Client: The target is a (S)-ureidoglycine aminohydrolase cupin domain-containing protein from Burkholderiales: MSIQKLESSSVAPTHTLPDWGAVGLPLGEPVCQLRGQKMVLPLNNQPEVGLWECSPGRFRRQVVSAETMHVLSGDAVFTPDGGAPVALCQGDVYFFPANTTGEWEIRSTMRKVYVLFKQD

The starting antibody Fv, numbered sequentially along each chain, is: VH: EVQLVQSGGDLVQPGGSLRLSCAVSGFTFTNYLMTWVRQAPGRGLEWVSLIDNKGYTLYADSVKGRFTISRDNSKNTLYLQMNSLRVEDTAVYYCARAIHSEPGSNYFDYWGQGTLVTVSS VL: DIQMTQSPSALSASVGDRVTITCQASQDVKGRLNWYQQKPGKAPKLLIYDVSKLYTGVPSRFSGGGSGTDFTFTISSLQPEDIATYYCHQSLGTRYTFGQGTKVELK

Predicted complex (target, then binder):
Amino acid sequence: MSIQKLESSSVAPTHTLPDWGAVGLPLGEPVCQLRGQKMVLPLNNQPEVGLWECSPGRFRRQVVSAETMHVLSGDAVFTPDGGAPVALCQGDVYFFPANTTGEWEIRSTMRKVYVLFKQD
Amino acid sequence: EVQLVQSGGDLVQPGGSLRLSCAVSGFTFTNYLMTWVRQAPGRGLEWVSLIDNKGYTLYADSVKGRFTISRDNSKNTLYLQMNSLRVEDTAVYYCARAIHSEPGSNYFDYWGQGTLVTVSS
Amino acid sequence: DIQMTQSPSALSASVGDRVTITCQASQDVKGRLNWYQQKPGKAPKLLIYDVSKLYTGVPSRFSGGGSGTDFTFTISSLQPEDIATYYCHQSLGTRYTFGQGTKVELK
Repeated sequence: MSIQKLESSSVAPTHTLPDWGAVGLPLGEPVCQLRGQKMVLPLNNQPEVGLWECSPGRFRRQVVSAETMHVLSGDAVFTPDGGAPVALCQGDVYFFPANTTGEWEIRSTMRKVYVLFKQD
Repeated sequence: EVQLVQSGGDLVQPGGSLRLSCAVSGFTFTNYLMTWVRQAPGRGLEWVSLIDNKGYTLYADSVKGRFTISRDNSKNTLYLQMNSLRVEDTAVYYCARAIHSEPGSNYFDYWGQGTLVTVSS
Repeated sequence: DIQMTQSPSALSASVGDRVTITCQASQDVKGRLNWYQQKPGKAPKLLIYDVSKLYTGVPSRFSGGGSGTDFTFTISSLQPEDIATYYCHQSLGTRYTFGQGTKVELK
């Protein structure tokens, strides 16, 4: 396996990112649209690494895997189920434990680099 | 071991109502989406409905307004309330656990054994 | 709704044969494409999710590929236990659909 790179991740224009379509669990209008790029990595217990960009809107997060994310740009709030809202700030790194559920509010287009740690 | 145990299938007349149940064990129910998929005799699979851990719901157009998916997280049980039943609703109904793969699919990894609903006049 | 069309509807093959099934979507499903196996009288079983990812415990003779609207499912060397009906499934947005199924039989 060779060294892999996400080219120009912080500066690539939105329209150059592969279109990933709408979020799966939208909470009204506008419906968040996703774009991104995954690194090509083996599937066996290797973490998923990629670039993710989401247009404004609200949607439900339902992700079983633990996730580390580095916010490259944008303005968003995540409200965990049963918890207080968390504002996500550009430049910061956040760790979401496995089975973190809740609601995203994307206030301005947010871009992140993410790592998903798959559970066996 | 993960188990999805279904009940509530029956023979009903058109216009009737029926509630299906799916009791789950072997995983933390409140962390997962759940879904119903049906299969008419001799036919392919048709998605019916999905519910998230907080009660957000999606429905196929063919059942919207007539069917209600719900869950009782304290009882680890998924329900499908079917009203205004029609002959074309005759099918084996499967419950399944759904996994969301953001930015990917909702895919269905554990399934119940199915229960037959027959709607005939 | 996104229509999913599988080809062929049925096929016969011998043990050891390579089997290929195609699934065509009426519009780009953005990689939300999964494959299930169903044996008579049984519930479906997930084999492949997100186009090409093997679900845990699924034998490596099963594989998936494709992109956009055109997808393939392959059994590299058919085994007697692989006799079943196979379904593709798309889950883009809020309306999910299955292909009509492909029945695989022994010759």

Consultant: All structures and binding effects here are model predictions, and experiments might show otherwise.

Client: Is binding enhanced by heavy-chain L50I and Y56W?

Consultant: No, predicted binding is greatly diminished. In CDR-H2, Y56 rests against target L25 and L27 and hydrogen-bonds to the P26 backbone. Tryptophan touches L27 and R60 but loses L25 and that bond, which may need the tyrosine hydroxyl. I50 gives up only a faint L25 contact, while heavy-chain N53 lets go of target T101.

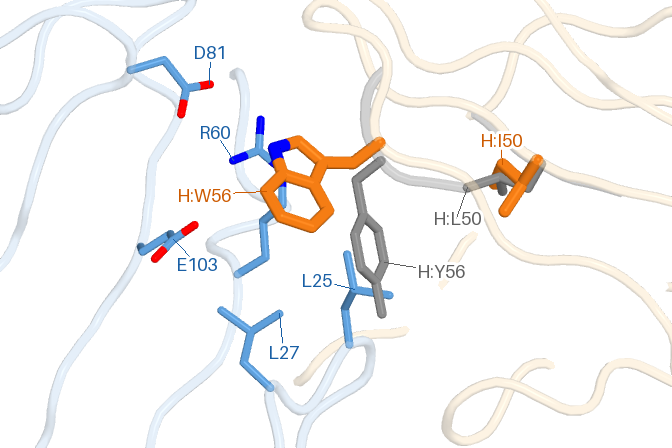
Heavy-chain Y56W and L50I near target L25, L27 and R60, with old side chains gray, new ones orange and target residues blue. The close-ups each come from a single predicted structure, whose polar contacts are dashed; the text counts only contacts that most of the models share.

Client: Is the mutant with heavy-chain L50D and N53Y and light-chain K30R a stronger or weaker binder than the parent sequence?

Consultant: Much weaker, by prediction, with no reliable bound structure. In the parent, heavy-chain N53 hydrogen-bonds to target R60, D81 and T101, and light-chain K30 forms a salt bridge with target D19. A bulky tyrosine might disrupt the asparagine's network, but any of the changes could be responsible.

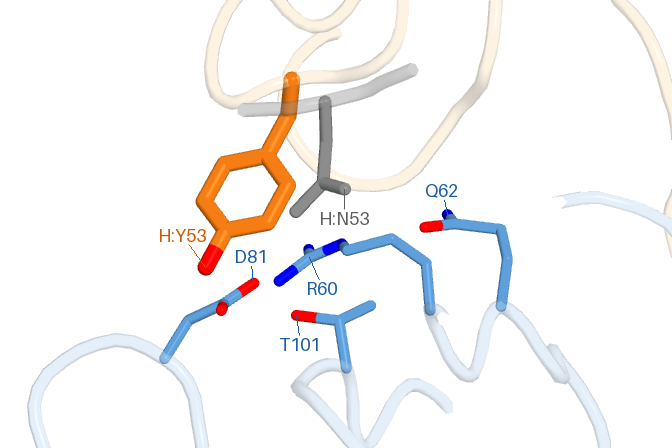
Heavy-chain N53Y laid onto the parent's pose, beside target R60, D81 and T101.

Client: Do heavy-chain L50F and K54W with light-chain K53Y compromise recognition?

Consultant: Yes, modelled recognition is compromised. Heavy-chain W54 leaves target R60 and D81 for T101, and F50 finds no lasting contact. Light-chain Y53 trades a salt bridge with target E48 for contact with N45. The antibody shifts, and heavy-chain N53 loses its bonds to D81 and T101. These polar losses probably outweigh the new contacts.

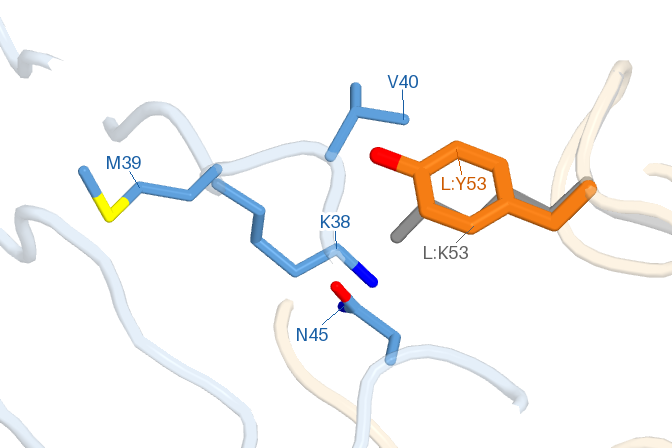
Light-chain K53Y near target K38 and N45, with the parent laid onto the new pose.

Client: After heavy-chain N53K and light-chain S52T and T94D, does the antibody attach better?

Consultant: No, it is expected to attach far less well. Lysine would bring a positive charge near target R60, and aspartate a negative one where light-chain T94 meets the nonpolar target P26. Light-chain S52 has no regular contact to lose. With the placement uncertain, these remain possible explanations only.

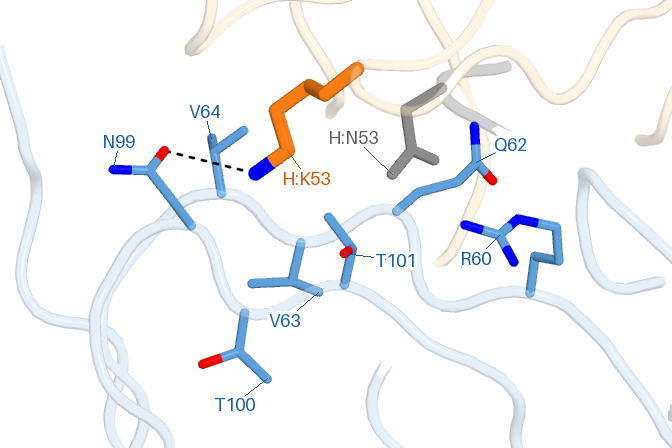
Heavy-chain N53K with target R60, Q62 and T101.

Client: Describe how the mutant with heavy-chain L50W, N53E and H100N binds.

Consultant: It is predicted to bind much more weakly than the parent sequence, again without a dependable structure. Unlike asparagine, glutamate normally cannot donate hydrogen bonds, and it might repel target D81. However, replacing H100, which lies against target Q62, or enlarging L50 could also matter.

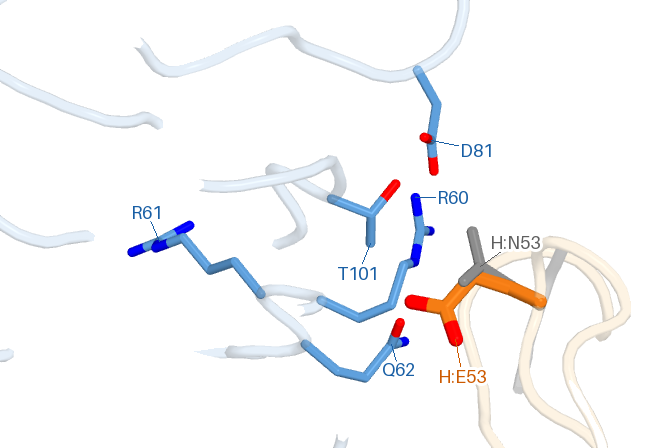
Heavy-chain N53E laid onto the parent's pose, among target R60, D81 and T101.

Client: Would heavy-chain L58I with light-chain L92P and T94S be preferred for engaging the target?

Consultant: No, the parent sequence is computed to bind far better. Heavy-chain I58 keeps target L25. In CDR-L3, S94 lacks threonine's methyl group and loses target P26, while P92 drops slight contacts with G21 and A22. Proline may strain the loop, but the contacts alone hardly explain so large a decline.

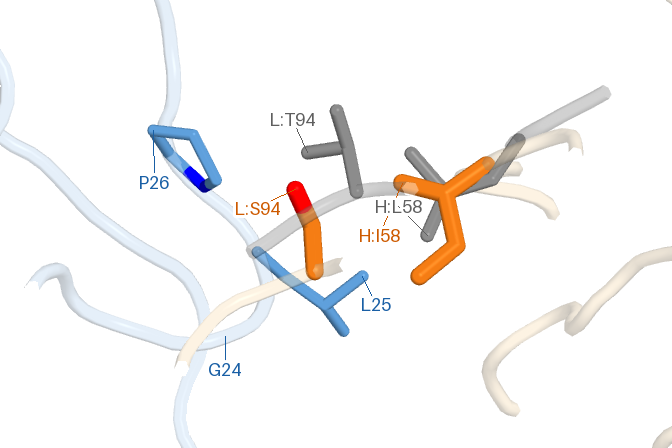
Light-chain T94S and heavy-chain L58I beside target G24, L25 and P26.

Client: Is binding enhanced by heavy-chain H100T and light-chain K30V?

Consultant: No, predicted binding falls sharply. Heavy-chain T100 gains a hydrogen bond to the target's Q62 backbone. In CDR-L1, V30 still touches target W20 but cannot form the D19 salt bridge, a plausible cost. Heavy-chain E102 also ends up near the like charge of target E67.

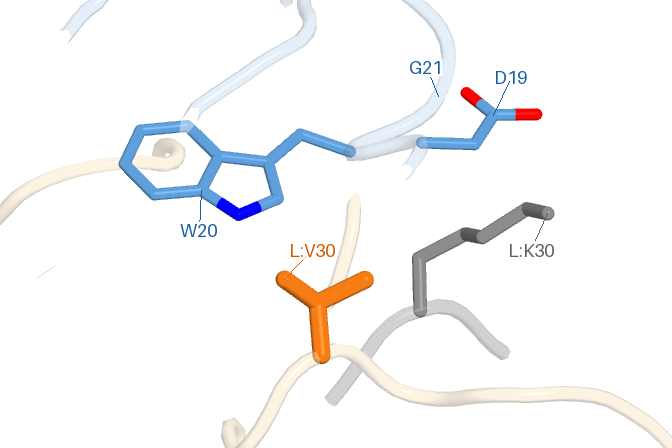
Light-chain K30V beside target D19, W20 and G21.

Client: Is the mutant with heavy-chain Y56A and L58F and light-chain Y49W stronger or weaker?

Consultant: Weaker, in the model. Alanine removes all of Y56's contacts with the target's L25 to L27 loop, and F58 only grazes L25. The light-chain framework residue W49 just brushes target Q46. The antibody repositions and gains contacts through CDR-H3, apparently too little to replace its hold on that loop.

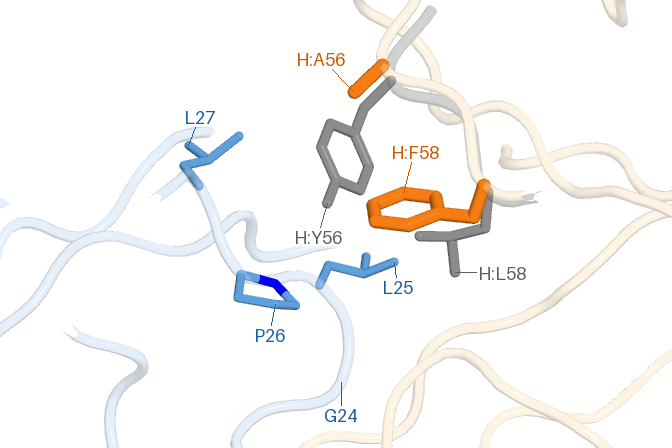
Heavy-chain Y56A and L58F along target L25, P26 and L27.

Client: Do heavy-chain D52Q and K54Y with light-chain L54M compromise recognition?

Consultant: No, predicted recognition is about the same, so the parent sequence stays. Heavy-chain Q52 exchanges a salt bridge with target R60 for a hydrogen bond to the P26 backbone. Y54 keeps R60 but loses D81, and light-chain position 54 stays clear of the target. As the antibody shifts, heavy-chain Y56 picks up target G28. The salt bridge seems dispensable when other contacts compensate.

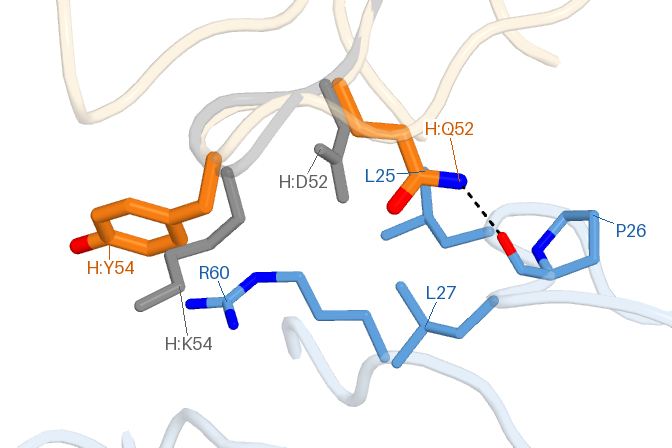
Heavy-chain D52Q and K54Y near target P26 and R60, with the parent laid onto the new pose.

Client: After heavy-chain D52S and light-chain K30R, does it attach better?

Consultant: No, computed attachment is far poorer, and no convincing complex emerges. Serine may be too short to make either aspartate's link to target R60 or glutamine's alternative bond. Arginine keeps the charge facing target D19, though its broader tip could fit differently.

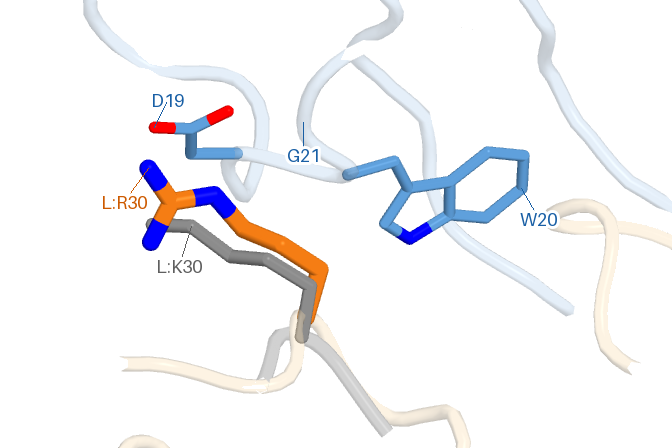
Light-chain K30R with target D19, W20 and G21.

Client: Describe how the mutant with heavy-chain D52Y and light-chain K30R binds.

Consultant: It is modelled to bind much more weakly than the parent sequence, with its position unresolved. Tyrosine removes the charge opposite target R60 and might crowd L25. Yet every mutant so far carrying K30R lacks a reliable structure, so position 52 cannot be singled out.

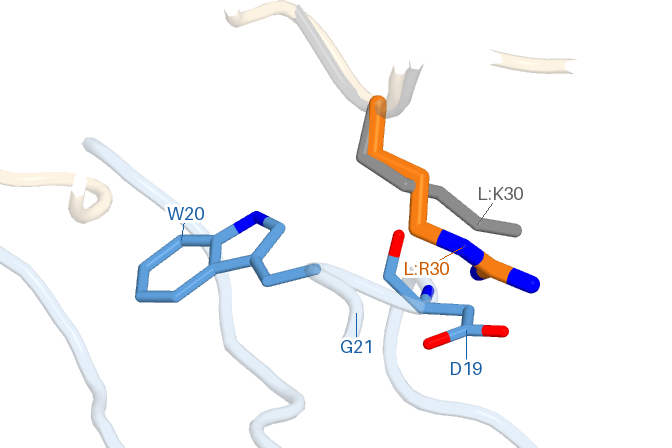
Light-chain K30R laid onto the parent's pose, next to target D19 and W20.

Client: Would heavy-chain L33A with light-chain L92A and G93T be preferred?

Consultant: No, predictions strongly favor the parent sequence. In CDR-H1, L33 touches both target L25 and Q62, and alanine reaches neither, probably leaving a gap. The light-chain changes also remove faint contacts with target G21, A22 and G24.

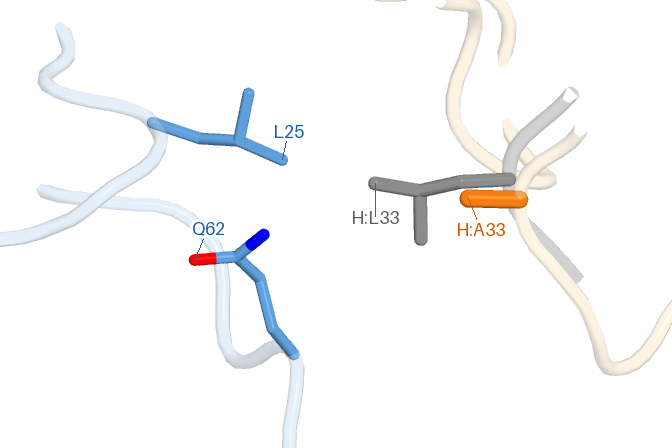
Heavy-chain L33A with target L25 and Q62.

Client: Is binding enhanced by heavy-chain K54A and P103Y with light-chain K30Y?

Consultant: No, it is predicted to be diminished. Heavy-chain Y103 reaches well beyond proline's contacts with target W20 and K38, meeting W52, Y114 and L116 and hydrogen-bonding to E67 and K112. But A54 scarcely touches target R60 and D81, heavy-chain N53 loses its hydrogen bonds, and light-chain Y30 forfeits the D19 salt bridge. Those losses may mask a useful gain.

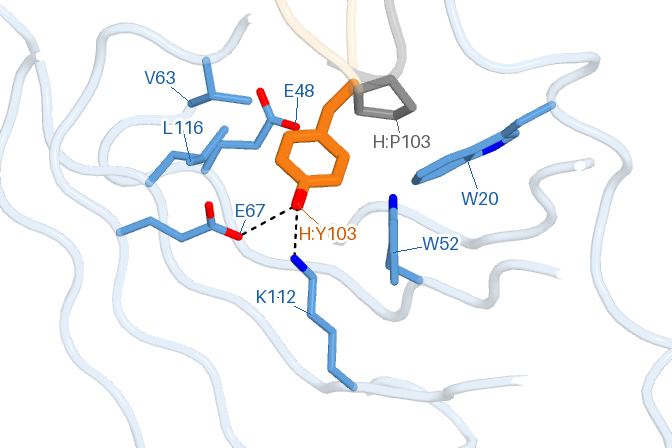
Heavy-chain P103Y among target W20, W52, E67, K112 and L116.

Client: Is the mutant with heavy-chain K54R, E102I and P103K stronger or weaker?

Consultant: Stronger, by prediction, and it becomes the parent sequence. R54 keeps target R60 and adds a salt bridge with D81. In CDR-H3, E102 packs only against target V63, whereas I102 also meets W52, Y114 and L116 and makes a backbone hydrogen bond to W52. That largely nonpolar surface plausibly suits isoleucine better than a charge. K103 keeps target W20 but sits near the like-charged K38, so not every change necessarily helps.

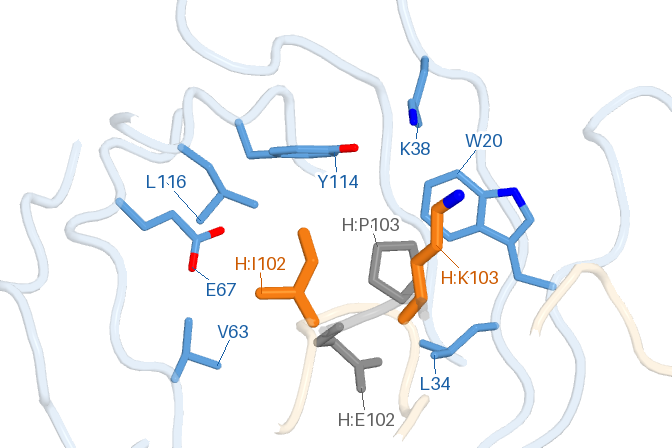
Heavy-chain E102I and P103K near target W20, K38, V63, Y114 and L116.

Client: Do heavy-chain Y32P and light-chain K30N and T94I compromise recognition?

Consultant: Yes, modelled recognition is severely compromised. Heavy-chain P32 nearly loses tyrosine's contact with target V64, and neighboring N31 loses a backbone bond to target Q62, perhaps because proline reshapes CDR-H1. Light-chain N30 touches target W20 and G21 but gives up D19, while I94 keeps P26.

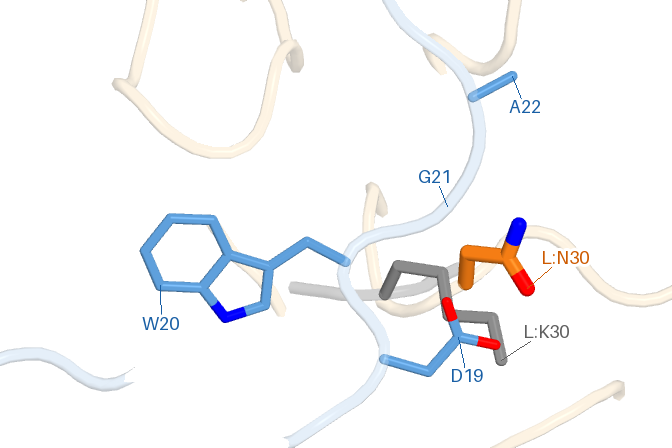
Light-chain K30N beside target D19, W20 and G21.

Client: After heavy-chain N31H and H100E, does it attach better?

Consultant: Yes, it is expected to attach better, and both changes are kept. H31 preserves asparagine's contacts with target Q62 and N99. In this parent, H100 lies against target L25; E100 instead forms a salt bridge with R61 and hydrogen-bonds with Q62, including its backbone. Heavy-chain S101 gains a backbone bond to R61, and I99 meets target V64. E100 is the likelier contributor, though it is not tested alone.

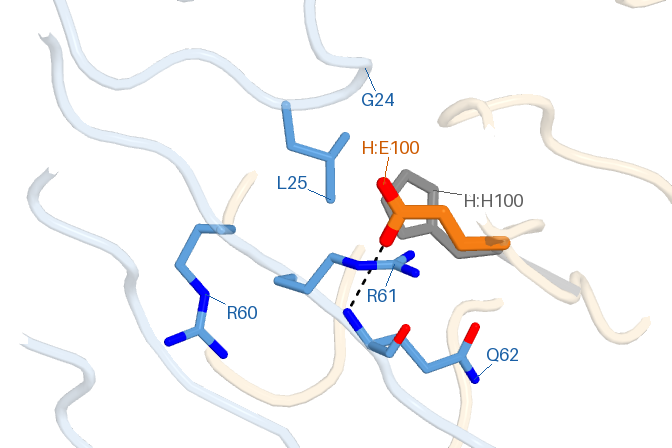
Heavy-chain H100E near target L25, R61 and Q62.

Client: Which design is best overall?

Consultant: That mutant, which carries heavy-chain N31H, K54R, H100E, E102I and P103K with the original light chain. Its interface is confidently modelled, and its predicted binding is far better than the starting design's: VH: EVQLVQSGGDLVQPGGSLRLSCAVSGFTFTHYLMTWVRQAPGRGLEWVSLIDNRGYTLYADSVKGRFTISRDNSKNTLYLQMNSLRVEDTAVYYCARAIESIKGSNYFDYWGQGTLVTVSS VL: DIQMTQSPSALSASVGDRVTITCQASQDVKGRLNWYQQKPGKAPKLLIYDVSKLYTGVPSRFSGGGSGTDFTFTISSLQPEDIATYYCHQSLGTRYTFGQGTKVELK

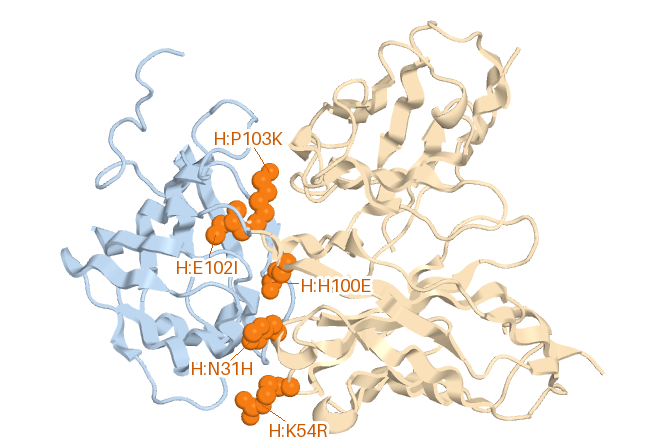
The final complex, with the target pale blue, the antibody pale orange and side chains that differ from the start as orange spheres.

Client: What does this target want from a binder?

Consultant: The predictions favor a hydrophobic side chain, isoleucine, at heavy-chain 102 against target W20, W52, Y114 and L116, with polar partners nearby. On the heavy chain, these are glutamate at 100 for target R61, arginine at 54 for D81, and asparagine at 53 for R60, D81 and T101. Aspartate at 52 pairs with R60, though glutamine appears tolerable. Heavy-chain Y56 and L58 hold the target's L25 to L27 loop, while Y32 and L33 cover V64 and Q62.

On the light chain, they favor lysine at 30 for target D19 and at 53 for E48, and threonine at 94 against P26. R32 bonds to the target's W20 and A22 backbone, and D50 pairs with K38.

They disfavor replacing heavy-chain N53 or Y56 or light-chain K30, trimming heavy-chain L33, and putting proline at heavy-chain 32 or light-chain 92. Since every mutant combines changes, these preferences are inferences, but extra packing does not appear to make up for breaking the polar network.